The target was the phosphocarrier protein HPr from Planctomycetota.

Target sequence: MDKSATRRVVVSRPTGLHARPCVAVATMARRFRSKIKVRCHRQTVDASDVLQLLTLGAGQGTELVLLADGPDAEEALDALEQLFANDFVLPETFGKSAGGE

Starting nanobody, numbered sequentially along the chain: QVQLVESGGGSVQAGGSLRLSCAASGNTSRLSRMGWFRQGPGKEREGVASINRRDGSTYYTDSVKGRFTISQDNAKNTIYLQMNSLKPEDTAMYFCAGEVPALGGRDGGVSIIYWGRGTQVTVSS

Predicted complex (target, then binder):
């Protein structure tokens, strides 16, 4: 049973959504079954595609809308929202469960 | 390791066309996505176009839609950027980028992005 979810996040890094944040976002998005997109103004990109994310060129203070469709949509956006809040530091996957928390 | 080498840059007049190539070499079997970025004089690097090498899907920034076309030849590990109706604001150093995703899928590490050295495109009015 597929679900739809949306979340608003803000790019807080002074350097914006450059390569490291984009890699982190794509890496996190790939952990979920849901299809996840990122909207910036009128552009919408695939959150699992690092090069598309880089194309957004979102600067500090830019509000983005995260959109997810799939069986784990809410869990996916919870994880992504936390990623934006935690300076794009990916949670440790080794020795602990990454998908649940 | 992956190396990316761009070619095809040069000088043209506004309205002209150029075709850029980016050849990938090294351990390219896991090179999943490739694309083009550019940096104009006094500007930050911006995305232009990208392609998913597995399913062929493409993405373009709005400023180049309808004028630029990204394509691939997977047998040659090469992507292309056909640039038509060039404008002076397209003047920039054009860089090829490629992504090698981390192993392990859902629980894996992080991707690596490789960059080429760039090729200059200059469009005069």
């Amino acid at each position: 049973m597929d679900k739809s979810a949306t979340r608003r996040v803000v790019v807080s890094r002074p350097t914006g959504l450059h390569a490291r944040p984009c890699v982190a976002v794509a890496t996190m998005a790939r952990r979920f079954r849901s299809k996840i997109k990122v909207r910036c103004h009128r552009q919408t990109v695939d959150a699992s595609d690092v090069l598309q994310l880089l194309t957004l060129g979102a600067g500090q203070g830019t509000e983005l809308v995260l959109l997810a469709d799939g069986p784990d949509a809410e869990e996916a956006l919870d994880a992504l929202e936390q990623l934006f809040a935690n300076d794009f530091v990916l949670p440790e996957t080794f020795g602990k469960s990454a998908g649940g928390e | 390791q992956v190396q990316l080498v761009e070619s095809g840059g040069g000088s043209v007049q506004a309205g002209g066309s150029l075709r850029l190539s980016c050849a990938a070499s090294g351990n390219t079997s896991r090179l999943s996505r490739m694309g083009w970025f550019r940096q104009g004089p006094g500007k930050e690097r911006e995305g232009v176009a990208s392609i998913n090498r597995r399913d062929g899907s493409t993405y373009y920034t709005d400023s180049v839609k309808g004028r630029f076309t990204i394509s691939q030849d997977n047998a040659k590990n090469t992507i292309y950027l056909q640039m038509n109706s060039l404008k002076p604001e397209d003047t920039a150093m054009y860089f090829c980028a490629g992504e090698v995703p981390a192993l392990g899928g859902r629980d894996g590490g992080v991707s690596i992005i490789y960059w080429g050295r760039g090729t200059q495109v200059t469009v005069s009015s």

All structures and binding effects described here came from computational prediction, and none was tested at the bench.

The first trial changed the binder's Tyr59 to Trp, Gly108 to Ser and Gly109 to Tyr, and the modelled interface deteriorated. In CDR2, Trp59 still lay against the target's Val45, Gln52 and Thr55, but lacked the tyrosine's hydrogen bond to Gln43. In CDR3, Ser108 made no lasting contact, while Tyr109 gained a backbone hydrogen bond to the target's Thr27. The binder's Arg33 also slipped off the target's Leu51, so the losses may have outweighed that gain.

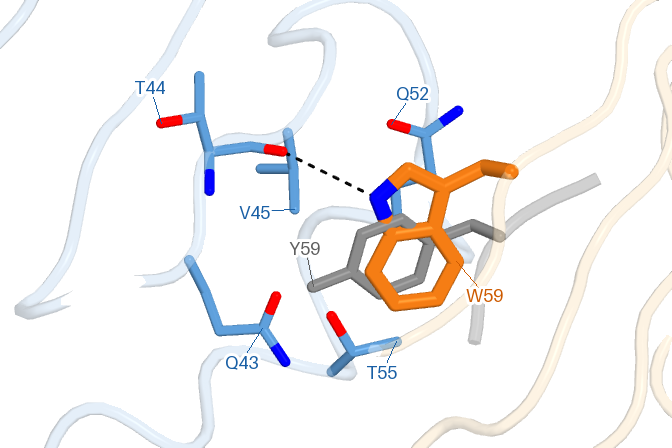
Tyr59 to Trp beside the target's Gln43, Val45, Gln52 and Thr55, with the old side chain gray, the new one orange and target residues blue. These views use one predicted model apiece and draw its polar contacts as dashes; the text counts only contacts that most of the models share.

Trial 2 combined Arg33 to Ala, Pro101 to Leu and Asp107 to Tyr, leaving predicted binding essentially unchanged. Asp107 had only grazed the target, whereas Tyr107 rested on Thr27, Leu90, Pro91 and Phe94 and hydrogen-bonded to the backbone of Leu90 and Pro91. In CDR1, however, Ala33 gave up the salt bridge to the target's Asp49. With position 101 still peripheral, gain and loss probably cancelled.

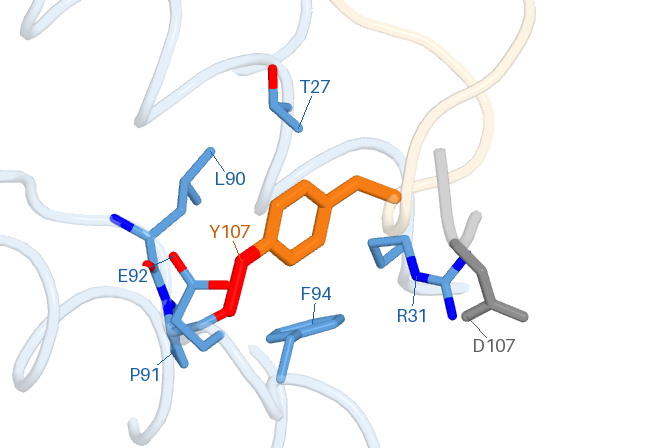
Asp107 to Tyr near the target's Thr27, Leu90, Pro91 and Phe94.

Leu103 to Pro, Asp107 to Tyr and Ser111 to Lys, in trial 3, gave a far poorer predicted binder, with no reliable docking. Tyr107 had just been accommodated, so suspicion fell on the other two. Proline may have constrained CDR3, and lysine would have put a positive charge where serine had hydrogen-bonded to the target's Arg30.

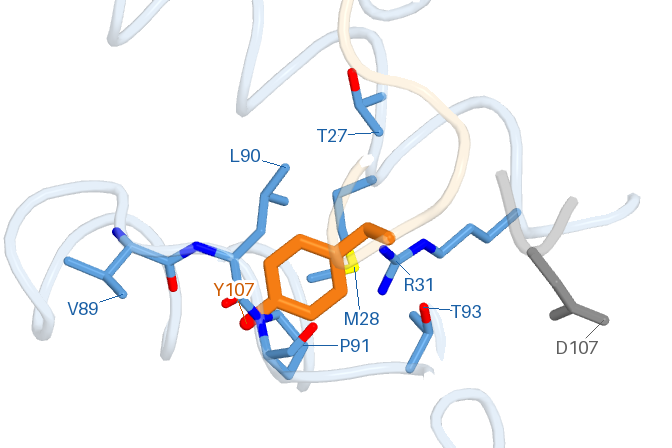
Asp107 to Tyr, overlaid on the earlier pose, near the target's Thr27, Arg31, Leu90 and Pro91.

Trial 4 paired Pro101 to Leu with Asp107 to Tyr and was predicted to strengthen binding, making it the current lead. Tyr107 laid its ring against the target's Thr27, Arg31 and Leu90, while Leu101, like the proline, merely brushed Arg30. The aromatic contact was thus the likelier source of the gain. This design differed from trial 2 only in keeping the binder's Arg33, which favored arginine over alanine opposite Asp49.

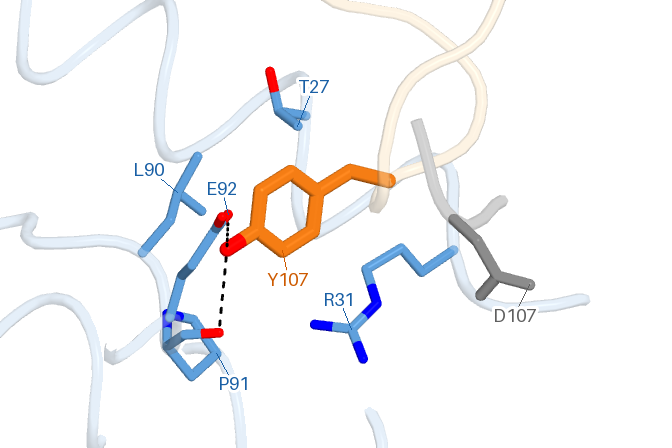
Asp107 to Tyr among the target's Thr27, Arg31 and Leu90.

In trial 5, Arg33 to Ala, Tyr59 to His and Ser111 to Pro were predicted to destabilize the complex. Ala33 again forfeited the bridge to Asp49, and His59 lost the target's Gln43 and Thr55. Pro111 reached the target's Val50 but had no hydroxyl to offer Arg30. The binder's Glu99 also came near Asp49, a potentially repulsive pairing.

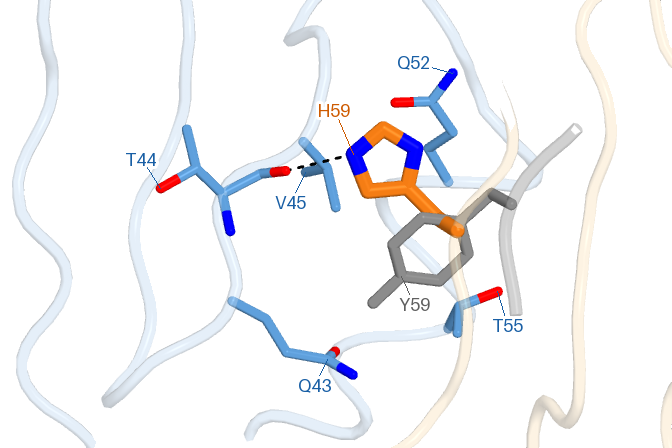
Tyr59 to His beside the target's Gln43, Val45, Gln52 and Thr55.

The modelled interface also deteriorated in trial 6, with Tyr59 to His, Leu101 to Ala and Arg106 to Lys. His59 kept the tyrosine's packing but not its bond to Gln43, and Ala101 made no stable contact. In the current lead, Arg106 had lain against the target's Glu92 and Phe94 and formed a salt bridge with Glu92. Lysine kept neither contact, suggesting that charge alone could not replace arginine's longer, flat-ended side chain.

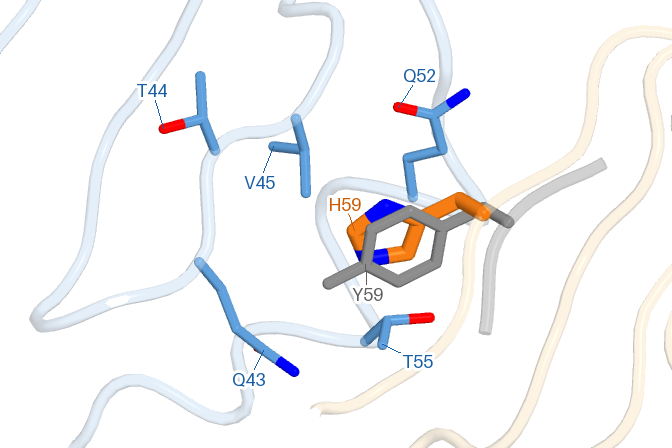
Tyr59 to His with the target's Gln43, Thr44, Val45, Gln52 and Thr55.

Trial 7 introduced Arg33 to Ser, Gly35 to Tyr and Tyr59 to Phe, which were predicted to diminish binding sharply. No convincing complex emerged, so any explanation rested on the old contacts. The substitutions removed the groups that had bonded to Asp49 and Gln43, and put a large ring where glycine had sat close to the target's Leu51.

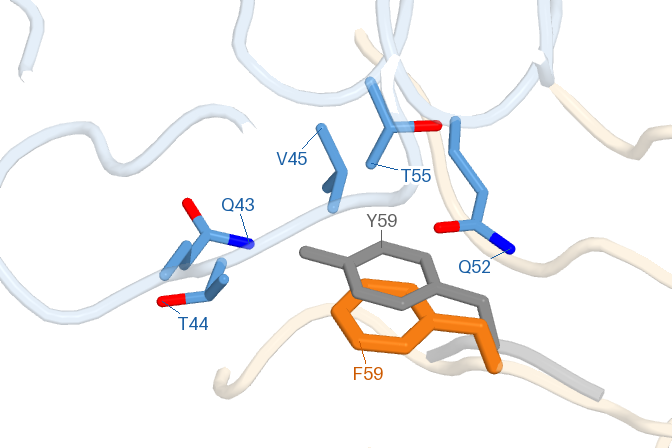
Tyr59 to Phe, superimposed on the earlier pose, beside the target's Gln43, Val45 and Gln52.

Arg54 to Gly, Ser111 to Pro and Ile113 to Asn made trial 8 a much poorer predicted binder, again without a dependable pose. The binder's Arg54 had made no persistent contact, but Ser111 had bonded to Arg30, and Ile113 had covered the target's Val23 and Val50. A polar amide would probably have suited those valines badly.

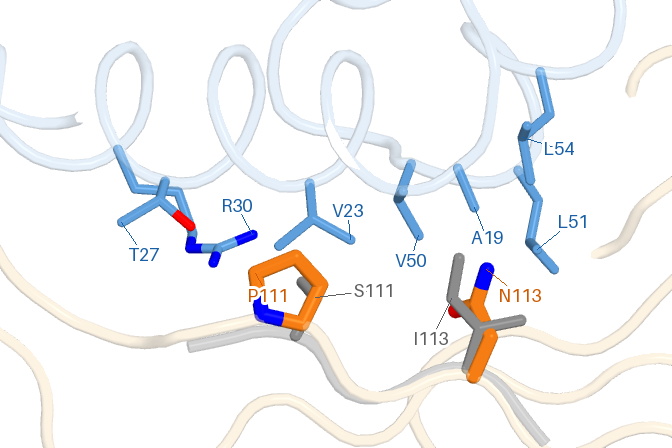
Ile113 to Asn and Ser111 to Pro, placed on the earlier pose, near the target's Val23, Arg30 and Val50.

With Tyr59 to His, Glu99 to Asp and Gly109 to Glu in trial 9, the modelled interface improved, and this became the current lead. In CDR3, Glu109 made a backbone hydrogen bond to the target's Arg30, and Ser111 added contact with Val50. Asp99 stayed against Val50 but lacked the glutamate's salt bridge to Arg30, while His59 retained only Val45 and Gln52. The contacts did not fully explain the gain, though an extra acid near the target's Arg30 and Arg31 may have helped.

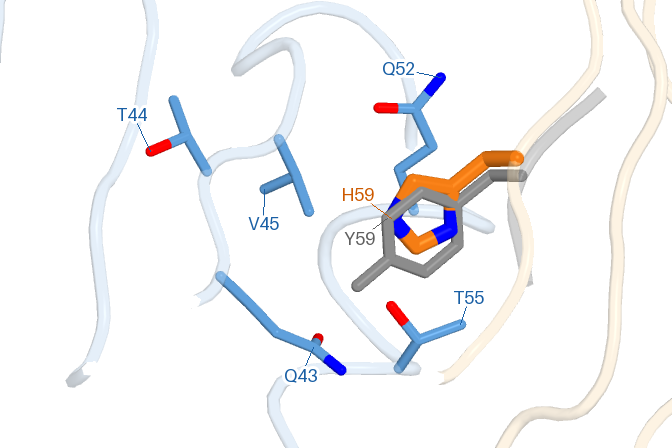
Tyr59 to His next to the target's Val45, Gln52 and Thr55.

Trial 10 brought Ala97 to Val, Gly108 to Tyr and Ser111 to Tyr, and was predicted to weaken binding greatly. Val97 met the target's Leu51, and Tyr108 reached Phe94 and Gly95. Tyr111 spread over Val23, Ala26, Arg30 and Val50, hydrogen-bonding to the Ser48 backbone instead of Arg30. Glu109 traded its backbone bond to Arg30 for a salt bridge, and the binder's framework Phe37 lost Leu51. The added bulk may have disturbed the existing fit.

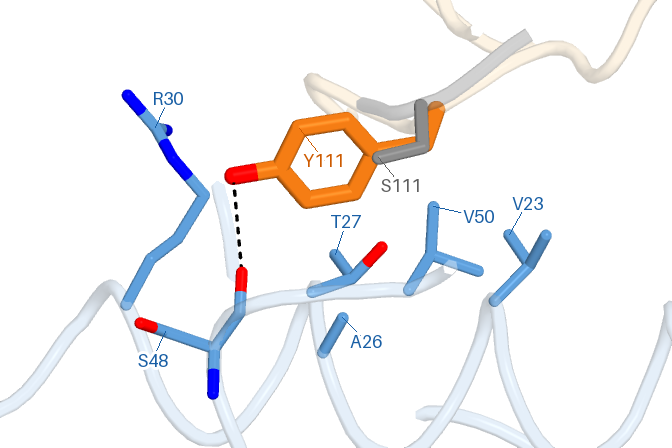
Ser111 to Tyr among the target's Val23, Ala26, Arg30, Ser48 and Val50.

Arg106 to Ser and Ser111 to Val, in trial 11, were predicted to destabilize the complex severely. Ser106 lost the salt bridge to the target's Glu92. Val111 kept Val50 but lost Val23 and could not hydrogen-bond to Arg30 through its side chain. The binder's Asp99 also approached the like-charged Asp49, so several polar changes may have added up.

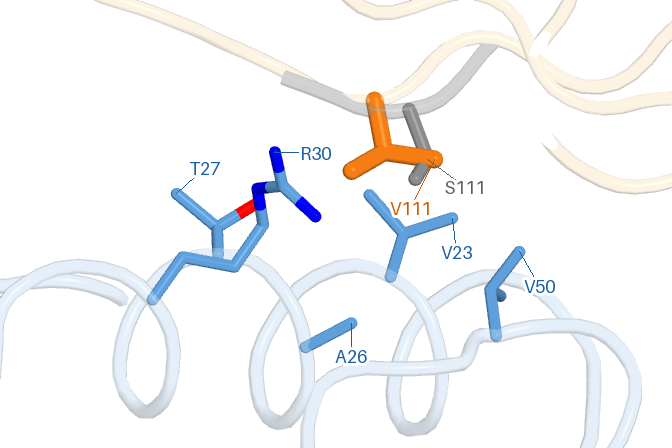
Ser111 to Val near the target's Val23, Arg30 and Val50.

Trial 12 changed Arg33 to Trp and Asp99 to Glu, giving a far poorer predicted binder that could not be placed with confidence. Glu99 had been compatible with earlier leads, so tryptophan was the stronger suspect: it set a bulky, neutral ring opposite the target's Asp49.

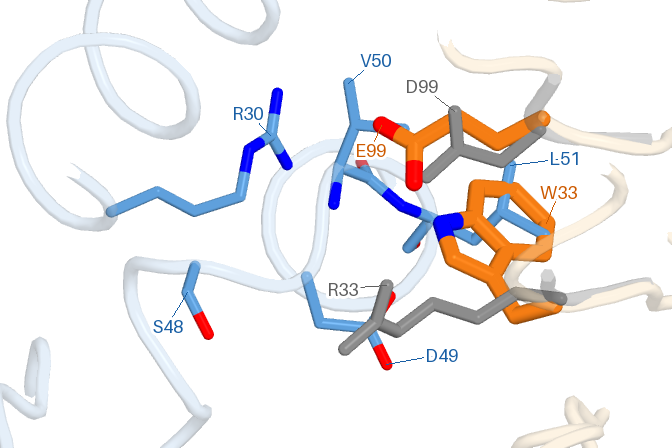
Arg33 to Trp and Asp99 to Glu, overlaid on the earlier pose, near the target's Arg30, Asp49 and Val50.

In trial 13, Arg106 to Ser and Ile113 to Tyr made the modelled interface deteriorate markedly. The Glu92 bridge disappeared again. Tyr113 still touched the target's Ala19 and Val23, but both it and Ser111 lost Val50, suggesting that the ring fitted this patch less well than branched isoleucine.

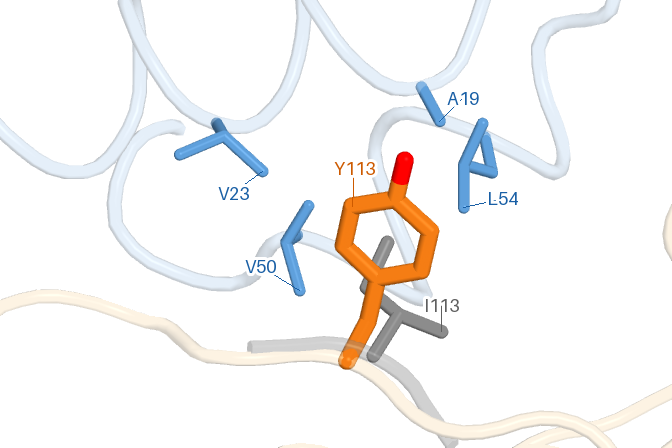
Ile113 to Tyr beside the target's Ala19, Val23 and Val50.

Asp99 to Glu, Glu109 to Ser and Ile113 to Glu were predicted to diminish binding drastically in trial 14, and the docking became uncertain. Ser109 removed an acid near the target's Arg30. Probably more costly, Glu113 brought a charge to the nonpolar surface of Ala19, Val23 and Val50.

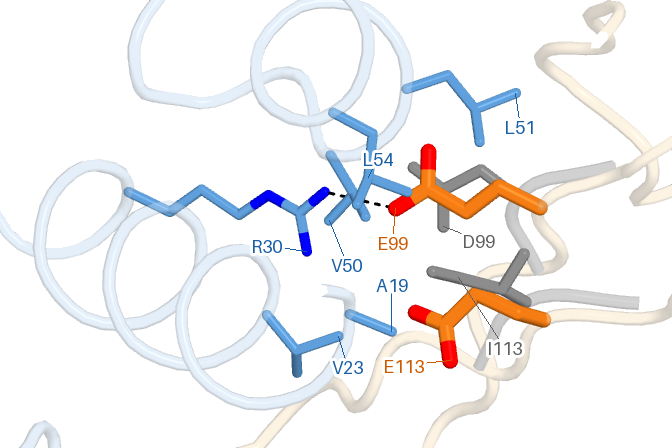
Asp99 to Glu and Ile113 to Glu near the target's Val23, Arg30, Val50 and Leu51.

Trial 15 combined Arg33 to Lys, Ser50 to Thr and Leu101 to Met, and was predicted to boost binding, so it became the current lead. Lys33 stayed against the target's Asp49 without a salt bridge, but avoided the arginine's close approach to the like-charged Arg30. The binder's Thr50 kept the contact with Leu51, and flexible Met101 settled against Arg30, which leucine had only skimmed. His59 gained a hydrogen bond to Thr55 and Ile113 reached Leu51, while the Asp99–Val50, Glu109–Arg30 and Ser111–Val23 contacts lapsed. No single substitution could be credited.

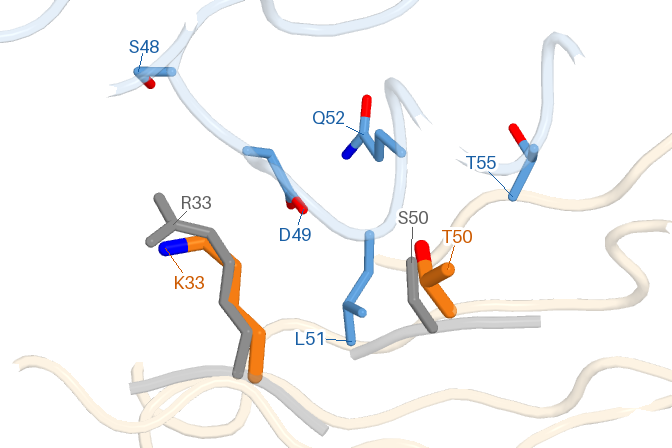
Arg33 to Lys and Ser50 to Thr beside the target's Asp49, Leu51 and Gln52.

Lys33 to Arg, Thr50 to Ser and Ser111 to Pro, in trial 16, were predicted to weaken binding substantially. Arg33 recovered the Asp49 bridge along with its closeness to Arg30, while the binder's Ser50 and Ile113 drew back from Leu51. Pro111 touched Val23 but lost Val50 and the bond to Arg30. Both reversions had been present in earlier leads, which pointed toward the proline.

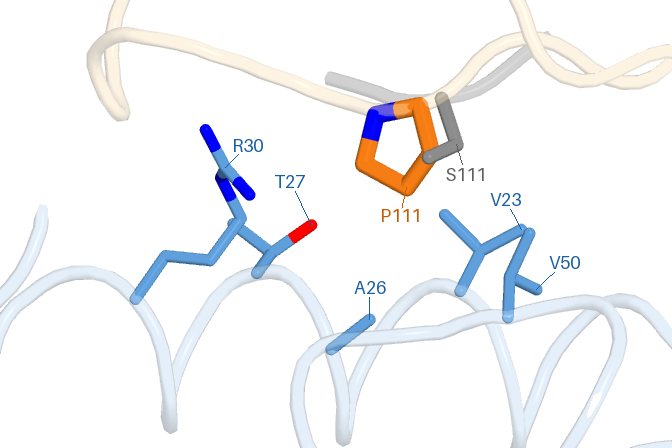
Ser111 to Pro near the target's Val23, Arg30 and Val50.

Trial 17 introduced Gly35 to Tyr, Arg106 to His and Ser111 to Thr, and gave a poorer predicted binder. The nanobody docked differently. Tyr35 lay against the target's Pro91 and Glu92, far from the glycine's neighbor Leu51. His106 bonded to the Arg30 backbone and touched the target's Phe32 and Arg33, while Thr111 made a backbone bond to Arg31. Crowding at position 35 may have forced the move.

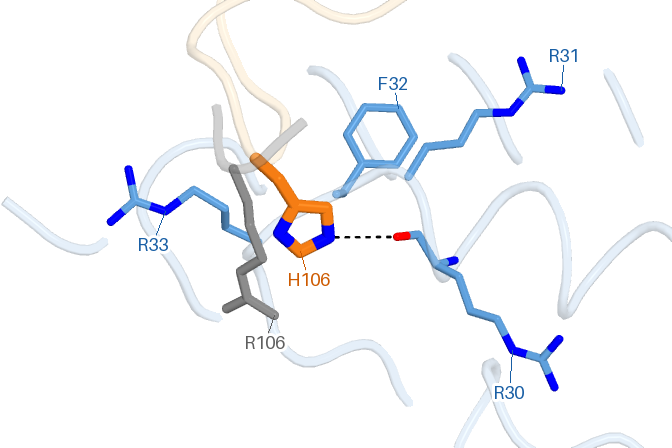
Arg106 to His, with the old binder laid onto the new pose, near the target's Arg30, Phe32 and Arg33.

The best design was that of trial 15, a far better predicted binder than the start, with a confidently modelled interface. It carried Lys33, Thr50, His59, Asp99, Met101, Tyr107 and Glu109.

Final sequence: QVQLVESGGGSVQAGGSLRLSCAASGNTSRLSKMGWFRQGPGKEREGVATINRRDGSTHYTDSVKGRFTISQDNAKNTIYLQMNSLKPEDTAMYFCAGDVMALGGRYGEVSIIYWGRGTQVTVSS

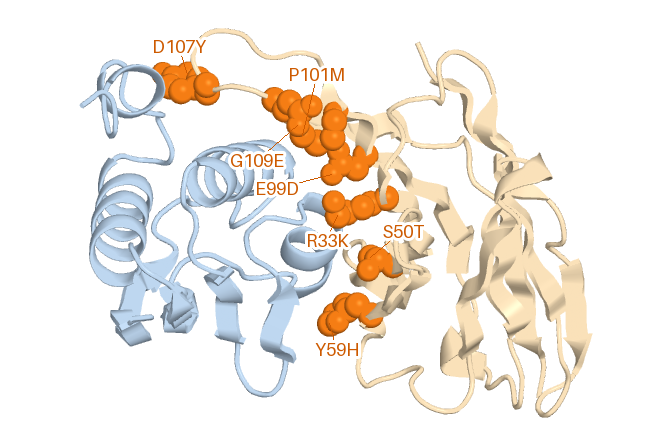
The whole final complex, with the target pale blue, the binder pale orange and side chains that differ from the start as orange spheres.

For this target, the predictions favored close nonpolar cover of Val50, Leu51 and Leu54, supplied by the binder's Phe37, Thr50 and Ile113. The target's Arg30 was the polar hub: in the final model it formed a salt bridge with Asp99, hydrogen-bonded to Ser111 and lay against Met101. On one flank, Tyr107 suited the target's Thr27, Leu90 and Pro91, offering a ring and hydrogen bonds to the backbone. On the other, His59 met Val45, Gln52 and Thr55, and the binder's framework Asp62 paired with Arg42 and Gln43. A long, basic side chain at binder position 33 was preferred opposite Asp49.

The predictions also favored keeping the small hydroxyl-bearing Ser111, the aliphatic Ile113, and Arg106, although its contact with Glu92 had faded by the final design. Every variant replacing one of these fared worse, though always alongside other substitutions. With the same caution, they argued against bulky rings at binder positions 33, 35 and 108, and against extra contacts gained at the expense of those around the target's Arg30, Val50 and Leu51.